The target is the MSP domain-containing protein from Angiostrongylus: MKVEPGIVNFSTAGGKLNVVLRNEVGARVAFKVKCSNNHEYGILPIYGFIKVSETASLEITRLPGKPKEDKMVILWEEAKASSTEAKDAFTNPTNVQSITVPLIQSSS

The starting binder is a nanobody, numbered straight along the chain as shown: QVQLVESGGGLVQAGGSLRLSCAASESIFSNYDMGWFRQAPGPEREFVATIRRSDGSTYYRNSVKGRFTISRDNAKNTVYLQMNNMKPEDTAVYYCAADLDGELDDYNFVDYWGQGTQVTVSS

The predicted pose of the binder on its target:
Amino acid sequence: MKVEPGIVNFSTAGGKLNVVLRNEVGARVAFKVKCSNNHEYGILPIYGFIKVSETASLEITRLPGKPKEDKMVILWEEAKASSTEAKDAFTNPTNVQSITVPLIQSSS
Amino acid sequence: QVQLVESGGGLVQAGGSLRLSCAASESIFSNYDMGWFRQAPGPEREFVATIRRSDGSTYYRNSVKGRFTISRDNAKNTVYLQMNNMKPEDTAVYYCAADLDGELDDYNFVDYWGQGTQVTVSS
């Protein structure tokens, strides 16, 4: 699993930016997203599947605000072929992996 | 399916002691940092203590330092909270928590919660 960009940088004016998840694992994956600051950040989707060799896009919205260092953590696991709900991969985890993406604000 | 099961809650007199247990599934115990939160009447669960899976290092809320001790029993997949010199303000529902690569002192990162166990400290 790869994430691009590896750091998300917002201005103090906030806005919307995308992060791309790339499935380089040899199987379908399920993912879950969690964030240190749910008051100022919205992330969509927070659950999903990514087919072999495909990508998913996370839309990250930040409200205008003062600079603060935050992060999002993307949990992922190989999905069972029969799974139809990504959330279910995280109810009974077997081998969950994680990627941490800093959410920062730069002064322009 | 139940991943974390707390036990050991109850009524204790001020100055007394109580030990909470959290039995975890093997997959959670082996792969997640574990800790305790508590909720008195009010809006939020507050952090109490955490223990890291990697090196067993511990962190405590300031108001419980020196009175509470978190520990692990790897043979039983169980985390304990030893609570000494208890005060009425420790009265709350205590929740076992598990977190992967977040910050266990931040409820936003908790991946799994127990059902909670009531602790009441009488004056």
């Amino acid at each position: 699993m790869k994430v691009e960009p590896g750091i998300v940088n917002f201005s103090t004016a906030g806005g919307k930016l995308n992060v791309v998840l790339r499935n380089e694992v040899g199987a379908r994956v399920a993912f879950k997203v969690k964030c240190s600051n749910n008051h100022e950040y919205g992330i969509l989707p927070i659950y999903g599947f990514i087919k072999v060799s495909e990508t998913a896009s996370l839309e990250i919205t930040r409200l205008p605000g003062k600079p603060k260092e935050d992060k999002m953590v993307i949990l992922w696991e190989e999905a069972k072929a029969s799974s139809t709900e990504a959330k279910d991969a995280f109810t009974n985890p077997t081998n969950v992996q994680s990627i941490t993406v800093p959410l920062i604000q730069s002064s322009s | 399916q139940v991943q974390l099961v707390e036990s050991g809650g109850g009524l204790v007199q001020a100055g007394g002691s109580l030990r909470l247990s959290c039995a975890a599934s093997e997959s959670i115990f082996s792969n997640y940092d574990m800790g305790w939160f508590r909720q008195a009447p009010g809006p939020e669960r507050e952090f109490v203590a955490t223990i890291r899976r990697s090196d067993g290092s511990t962190y405590y809320r300031n108001s419980v330092k020196g009175r509470f001790t978190i520990s692990r029993d790897n043979a039983k997949n169980t985390v304990y909270l030893q609570m000494n010199n208890m005060k009425p303000e420790d009265t709350a529902v205590y929740y076992c928590a598990a977190d992967l690569d977040g910050e266990l002192d931040d409820y936003n990162f908790v991946d799994y919660w127990g059902q909670g166990t009531q602790v009441t400290v009488s004056s």

The structures and binding effects described here are plausible, but all of them are computed and none has been measured.

## Variant 1: Y32M

The mutation Y32M, in CDR1, is predicted to diminish binding sharply relative to the parent, which here is the starting design. In the parent, the binder's Tyr32 only grazes Pro93 and Val96 on the target. With Met32, the model cannot settle on a placement for the residue at the interface. Methionine has neither the aromatic ring nor the hydroxyl of tyrosine, but contacts this light do not explain so large a drop. The parent stays as it was.

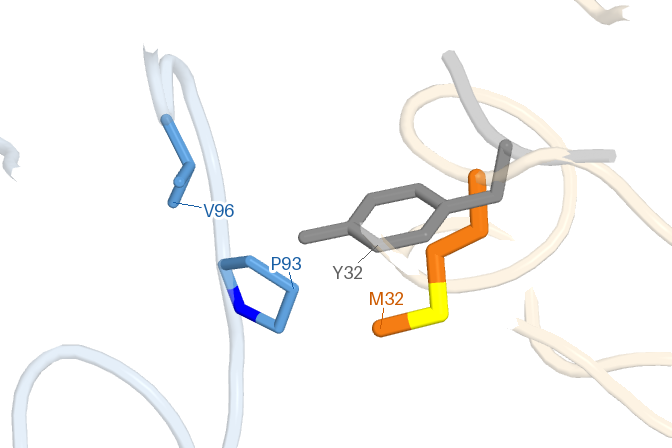
Close-up of Y32M near the target's Pro93 and Val96, with the old side chain in gray, the new one in orange and the target's residues in blue. Only one of the repeated predictions is pictured each time, with dashes for its possible hydrogen bonds; the text counts only contacts that most of the models share.

## Variant 2: D101W + D106N

With D101W and D106N, both in CDR3, computed binding goes up, and this variant becomes the new parent. Asp101 had a hydrogen bond to the target's Ser98; Trp101 gives that up and lies against Leu75 instead. Asp106 hardly met the target, whereas the side chain of Asn106 hydrogen-bonds to the backbone of Ser36. Elsewhere, the binder's Asn31 now contacts Pro93, Tyr32 hydrogen-bonds to the backbone of Phe90, and Asn108 reaches Asn38. In exchange, Asp111 loses its packing against Lys34 and Tyr112 its hydrogen bond to Phe90. Because the two mutations arrive together, the gain cannot yet be assigned to either.

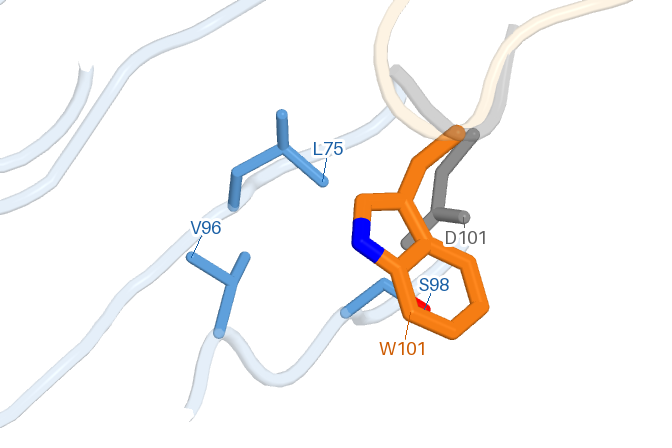
Close-up of D101W near the target's Leu75, Val96 and Ser98, with the old binder laid onto the new pose.

## Variant 3: E103L + N108D

The pair E103L and N108D, again in CDR3, is expected to be a much weaker binder than the parent. Glu103 forms a salt bridge with the target's Lys71; Leu103 has no charge to offer and makes only slight contact with Val73. Asn108 holds a small network of hydrogen bonds to Ser36 and Asn38, and Asp108 keeps the packing there but none of the bonds. Both sites lose something, so the pair does not show which loss matters more. The parent is kept.

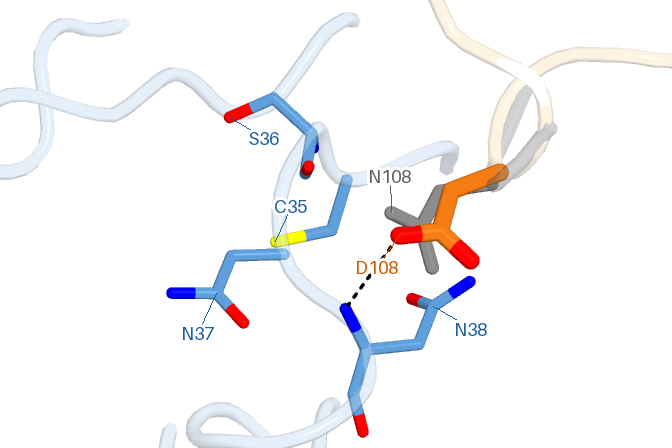
Close-up of N108D near the target's Cys35, Ser36, Asn37 and Asn38.

## Variant 4: D99E + E103Y

Carrying D99E and E103Y, the binder is less likely to bind than the parent, by the model. In the parent, Asp99 and Glu103 form salt bridges with the target's Lys34 and Lys71 respectively. Glu99 keeps the negative charge but, one carbon longer, comes only marginally near Lys34. Tyr103 still rests against Lys71, though without a charge to pair with it. The likely cost is the loss of two charge pairs, but their shares cannot be separated here. The parent does not change.

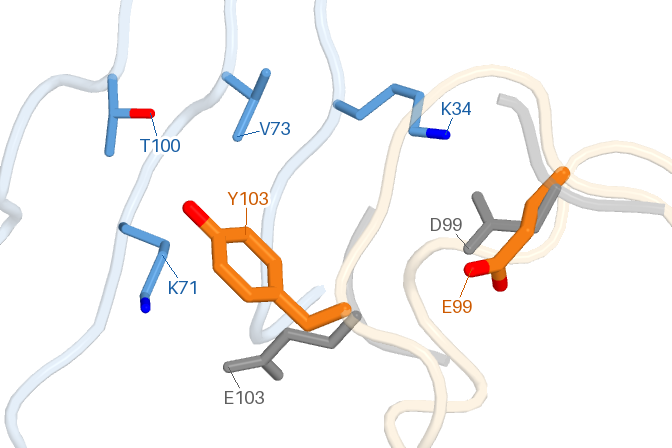
Close-up of D99E and E103Y near the target's Lys34, Lys71, Val73 and Thr100.

## Variant 5: L100Y

For L100Y, in CDR3, the modelled interaction gets weaker, and the parent stands. The parent's Leu100 sits against the target's Leu75. Tyr100 keeps that contact and adds Pro93 and Val96, so on paper it touches more of the target. The contacts therefore do not explain the result, and they serve as a reminder that a longer list of neighbors is not always a better interface.

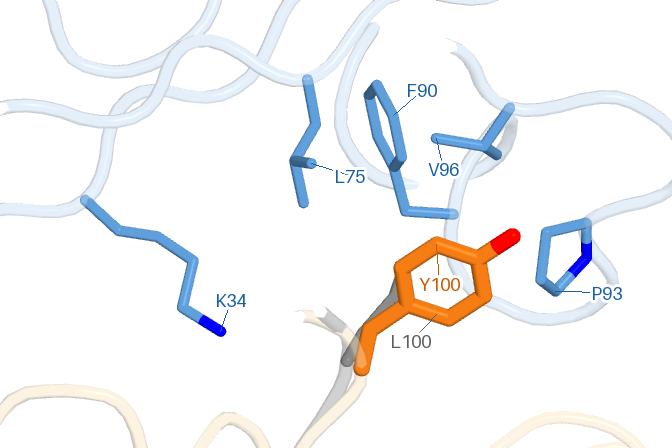
Close-up of L100Y near the target's Lys34, Leu75, Phe90, Pro93 and Val96.

## Variant 6: D99N

The single mutation D99N is predicted to boost binding, and it is carried forward into a new parent. Asp99 made a salt bridge with the target's Lys34; Asn99, almost the same size but uncharged, makes a hydrogen bond to it instead. At the same time, the binder's Trp101 gains a hydrogen bond to Ser98 and another, through its backbone, to Lys34. The inference is that a compact polar group is enough for Lys34 at this position, and that a full negative charge is not required.

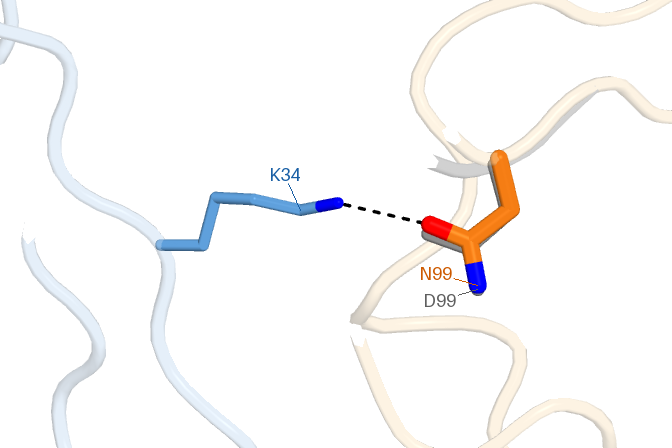
Close-up of D99N beside the target's Lys34.

## Variant 7: N31I

Computed binding goes down steeply with N31I, in CDR1, so the parent is retained. Asn31 rests against the target's Pro93, while Ile31 finds no lasting contact. The whole pose shifts as well: Trp101 loses its hydrogen bond to Ser98, Tyr107 its bond to His39, and Asn108 its backbone bond to Asn38. One reading is that a greasy, branched side chain does not suit a spot held by a small polar one, although the shift blurs any purely local explanation.

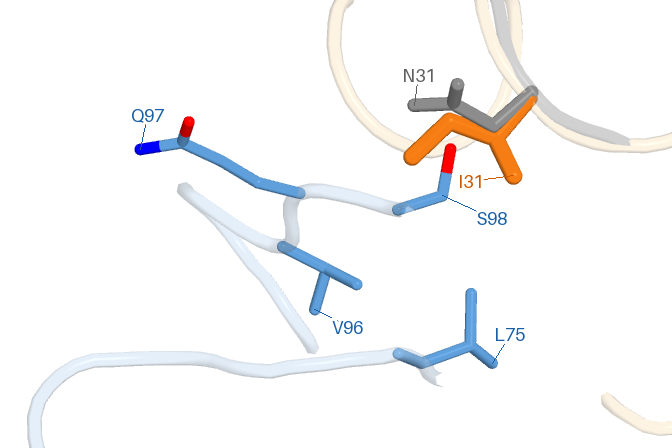
Close-up of N31I near the target's Leu75, Val96, Gln97 and Ser98, with the old binder laid onto the new pose.

## Variant 8: E103Q

The mutation E103Q is expected to give a far weaker binder than the parent, which remains in place. Glutamine is nearly the same size as glutamate, so the main change is the missing negative charge. Glu103 pairs with the target's Lys71; for Gln103, the model finds no placement it can trust. With no second mutation to share the blame, this points to the charge itself as what matters opposite Lys71.

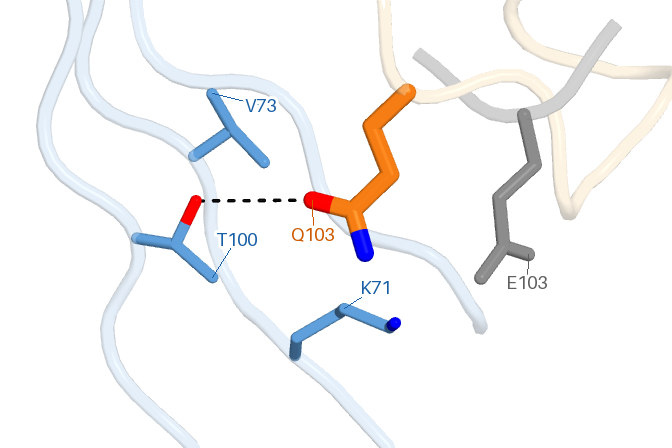
Close-up of E103Q near the target's Lys71, Val73 and Thr100.

## Variant 9: W101D

With W101D, the binder is more likely to bind, by the model, and it becomes the new parent. The mutation restores the aspartate of the starting design, while Asn99 and Asn106 stay. Trp101 lay across the target's Val73, Leu75 and Ser98 and bonded to Ser98 and Lys34. Asp101 keeps the Ser98 hydrogen bond with a much smaller side chain. Around it, the binder's Val2 reaches Thr91, Ser27 reaches Pro93, and Leu100 gains a backbone hydrogen bond to Lys34, at the cost of one bond from Tyr107 and two from Asn108. This result also suggests that D106N, not D101W, carried the earlier gain of the pair, though residue 99 has changed in between.

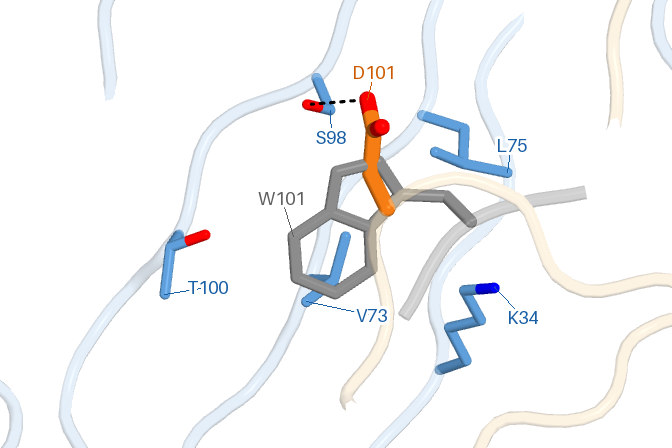
Close-up of W101D near the target's Lys34, Val73, Leu75, Ser98 and Thr100.

## Variant 10: D101Y + E103I

Together, D101Y and E103I are predicted to diminish binding greatly, and the parent stays. Tyr101 lies against the target's Leu75 and Ser98 but loses the hydrogen bond that Asp101 makes to Ser98. Ile103 makes no steady contact, so the salt bridge to Lys71 is gone. Leu100 moves from Val96 toward Phe90 and Pro93, and the contacts of Val2 and Ser27 disappear. The lost charge at 103 is a probable contributor, but the pair leaves the share of D101Y open.

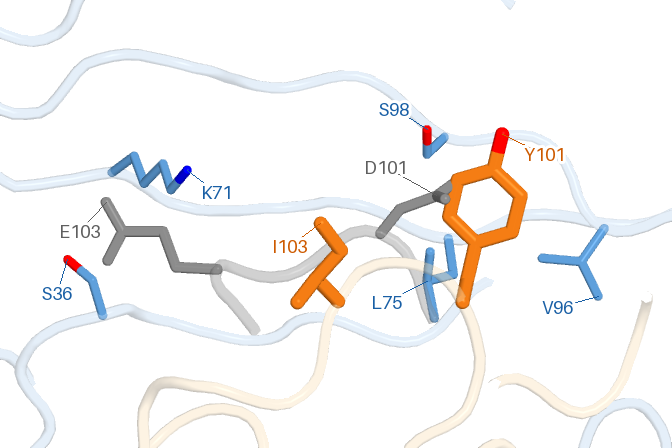
Close-up of D101Y and E103I near the target's Ser36, Lys71, Leu75, Val96 and Ser98.

## Variant 11: E103L + N108D, on the newer parent

Tried again on the improved background, E103L and N108D make the modelled interaction much weaker, and the parent is unchanged. Glu103 has its salt bridge with the target's Lys71, and Asn108 its hydrogen bonds to Ser36 and Asn38. In the variant, neither new residue is placed with any certainty. The pair fares just as badly as before, so the newer background does not rescue it, but it still does not separate the two mutations.

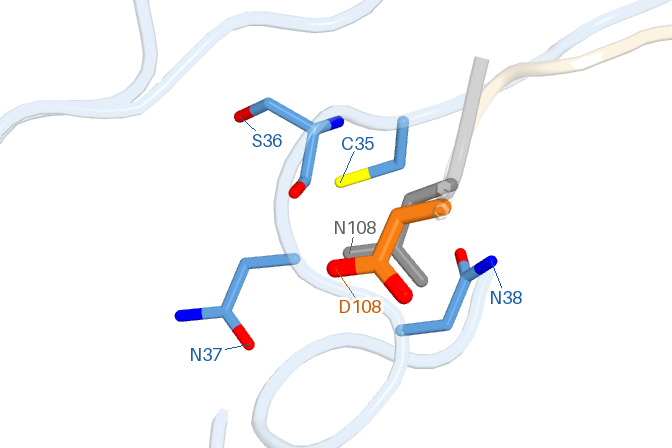
Close-up of N108D near the target's Cys35, Ser36, Asn37 and Asn38, with the variant laid onto the earlier design's pose.

## Variant 12: E103L + Y112W

The combination of E103L and Y112W is expected to be a far weaker binder, and the parent is kept. Leu103 still leans on the target's Lys71 but cannot form the salt bridge. Tyr112, near the end of CDR3, hydrogen-bonds to the backbone of Phe90 and contacts Thr91; the bulkier Trp112 holds on to neither. The binder's Val2, Ser27 and Asp111 also lose contacts. Both sites give something up, so the blame stays shared.

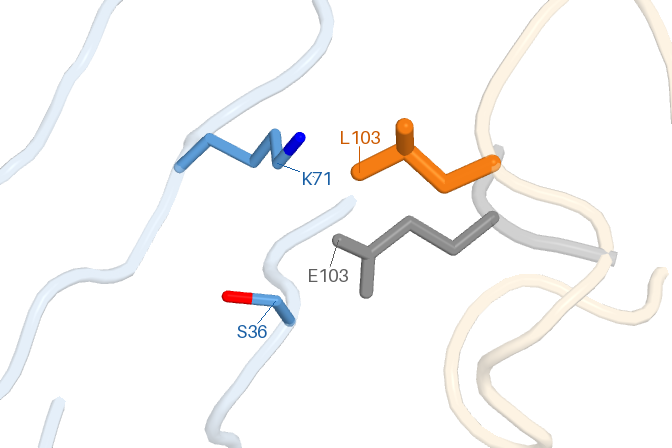
Close-up of E103L near the target's Ser36 and Lys71.

## Variant 13: N106R

Computed binding goes down heavily with N106R, and the parent holds. Asn106 makes one contact, a hydrogen bond from its side chain to the backbone of the target's Ser36. The model has no dependable position for Arg106. Arginine is long and positively charged, and it probably sits poorly beside a target surface rich in lysine.

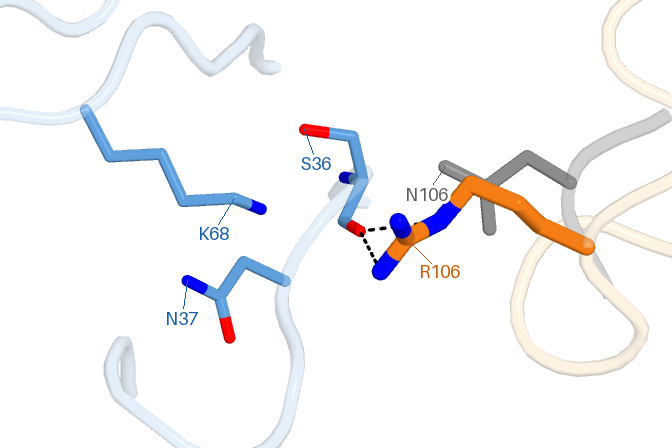
Close-up of N106R near the target's Ser36, Asn37 and Lys68.

## Variant 14: L100S

By the model, L100S leaves the binder much less likely to bind, and it is not carried forward. Leu100 nestles against the target's Leu75 and Val96, and its backbone hydrogen-bonds to Lys34. Ser100 cannot be placed reliably. Serine is small and polar, so it presumably cannot fill the nonpolar contact that leucine provides.

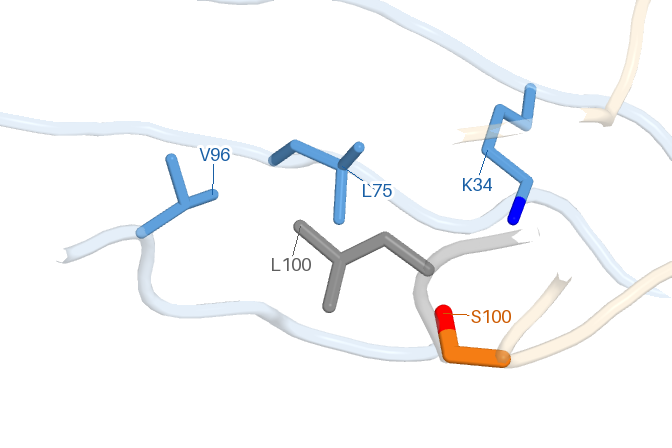
Close-up of L100S near the target's Lys34, Leu75 and Val96.

## Variant 15: N108D

Alone, N108D is predicted to diminish binding, though less severely than when paired with E103L. The parent remains. Asp108 still rests against the target's Ser36 and Asn38 and hydrogen-bonds to the backbone of Asn38, but it loses the bonds Asn108 made to the Ser36 backbone and to the Asn38 side chain. The two residues are nearly equal in size, so the swap of a neutral amide for a charged acid is the likely cause.

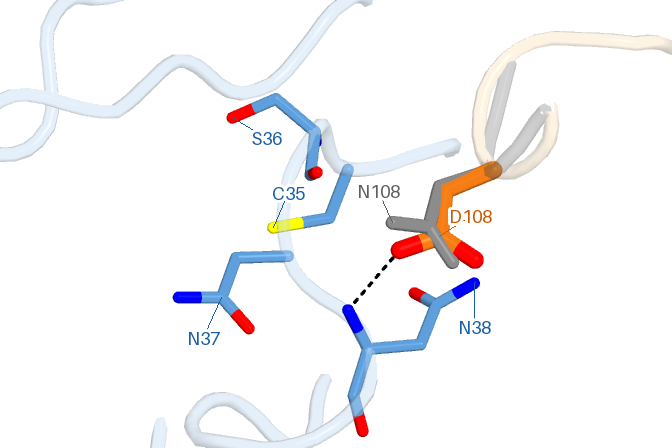
Close-up of N108D on its own near the target's Cys35, Ser36, Asn37 and Asn38.

## Variant 16: N99G

With N99G, the modelled interaction gets far weaker, and the parent is retained. Asn99 hydrogen-bonds to the target's Lys34; Gly99, with no side chain, comes only faintly close. The binder's Val2 and Asn31 lose their contacts, and Tyr32 trades its hydrogen bond to Phe90 for packing against Pro93. The inference is that position 99 needs a polar side chain, even though it does not need a charged one.

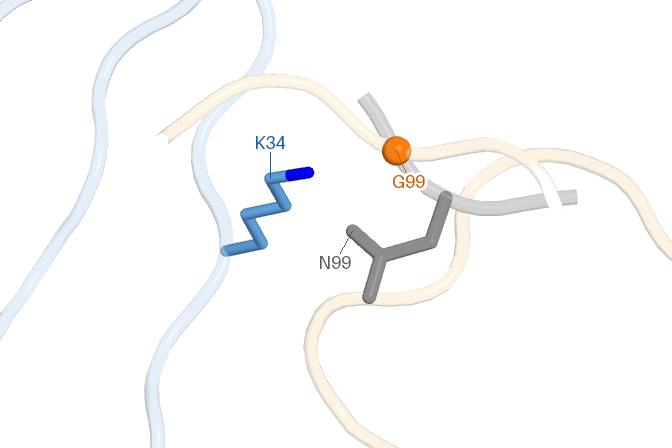
Close-up of N99G beside the target's Lys34.

## The final design

The best design overall is the parent set by W101D. It differs from the starting nanobody only by D99N and D106N, and it is predicted to bind far better: QVQLVESGGGLVQAGGSLRLSCAASESIFSNYDMGWFRQAPGPEREFVATIRRSDGSTYYRNSVKGRFTISRDNAKNTVYLQMNNMKPEDTAVYYCAANLDGELDNYNFVDYWGQGTQVTVSS

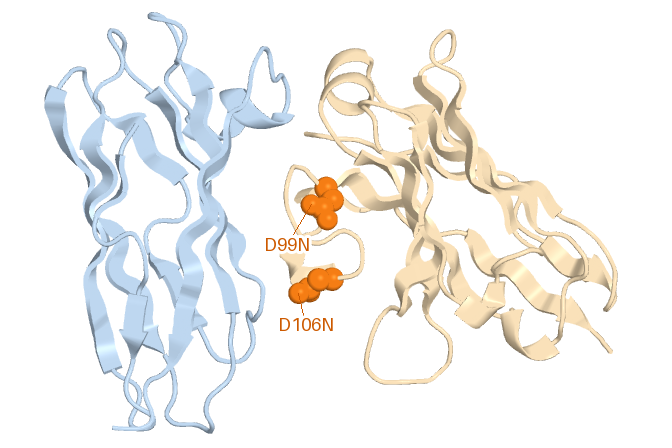
The whole final complex, with the target in pale blue, the binder in pale orange and the side chains that differ from the start as orange spheres.

## What this target wants from a binder

The predictions favor a CDR3 that meets a lysine-rich face with a few well-placed polar and charged groups around a nonpolar contact. Position 103 should keep its glutamate opposite Lys71: every replacement tried fares worse, and glutamine does so on its own. Position 99 favors asparagine for Lys34, over both aspartate and glycine. Position 101 favors a small acid that bonds to Ser98 over tryptophan; tyrosine was tried only alongside a second mutation.

Position 100 favors leucine against Leu75 and Val96, since both a larger aromatic and a small polar residue score lower. Asparagine suits 106 and 108, where it bonds to the Ser36 loop; arginine at 106 and aspartate at 108 are best avoided. In CDR1, Asn31 and Tyr32 are worth keeping, though the contacts explain Tyr32 poorly. Tyr112 also looks useful, but it was changed only in a pair. Phe109 and Asp111 make many of the predicted contacts and were never varied, so their importance is still an inference.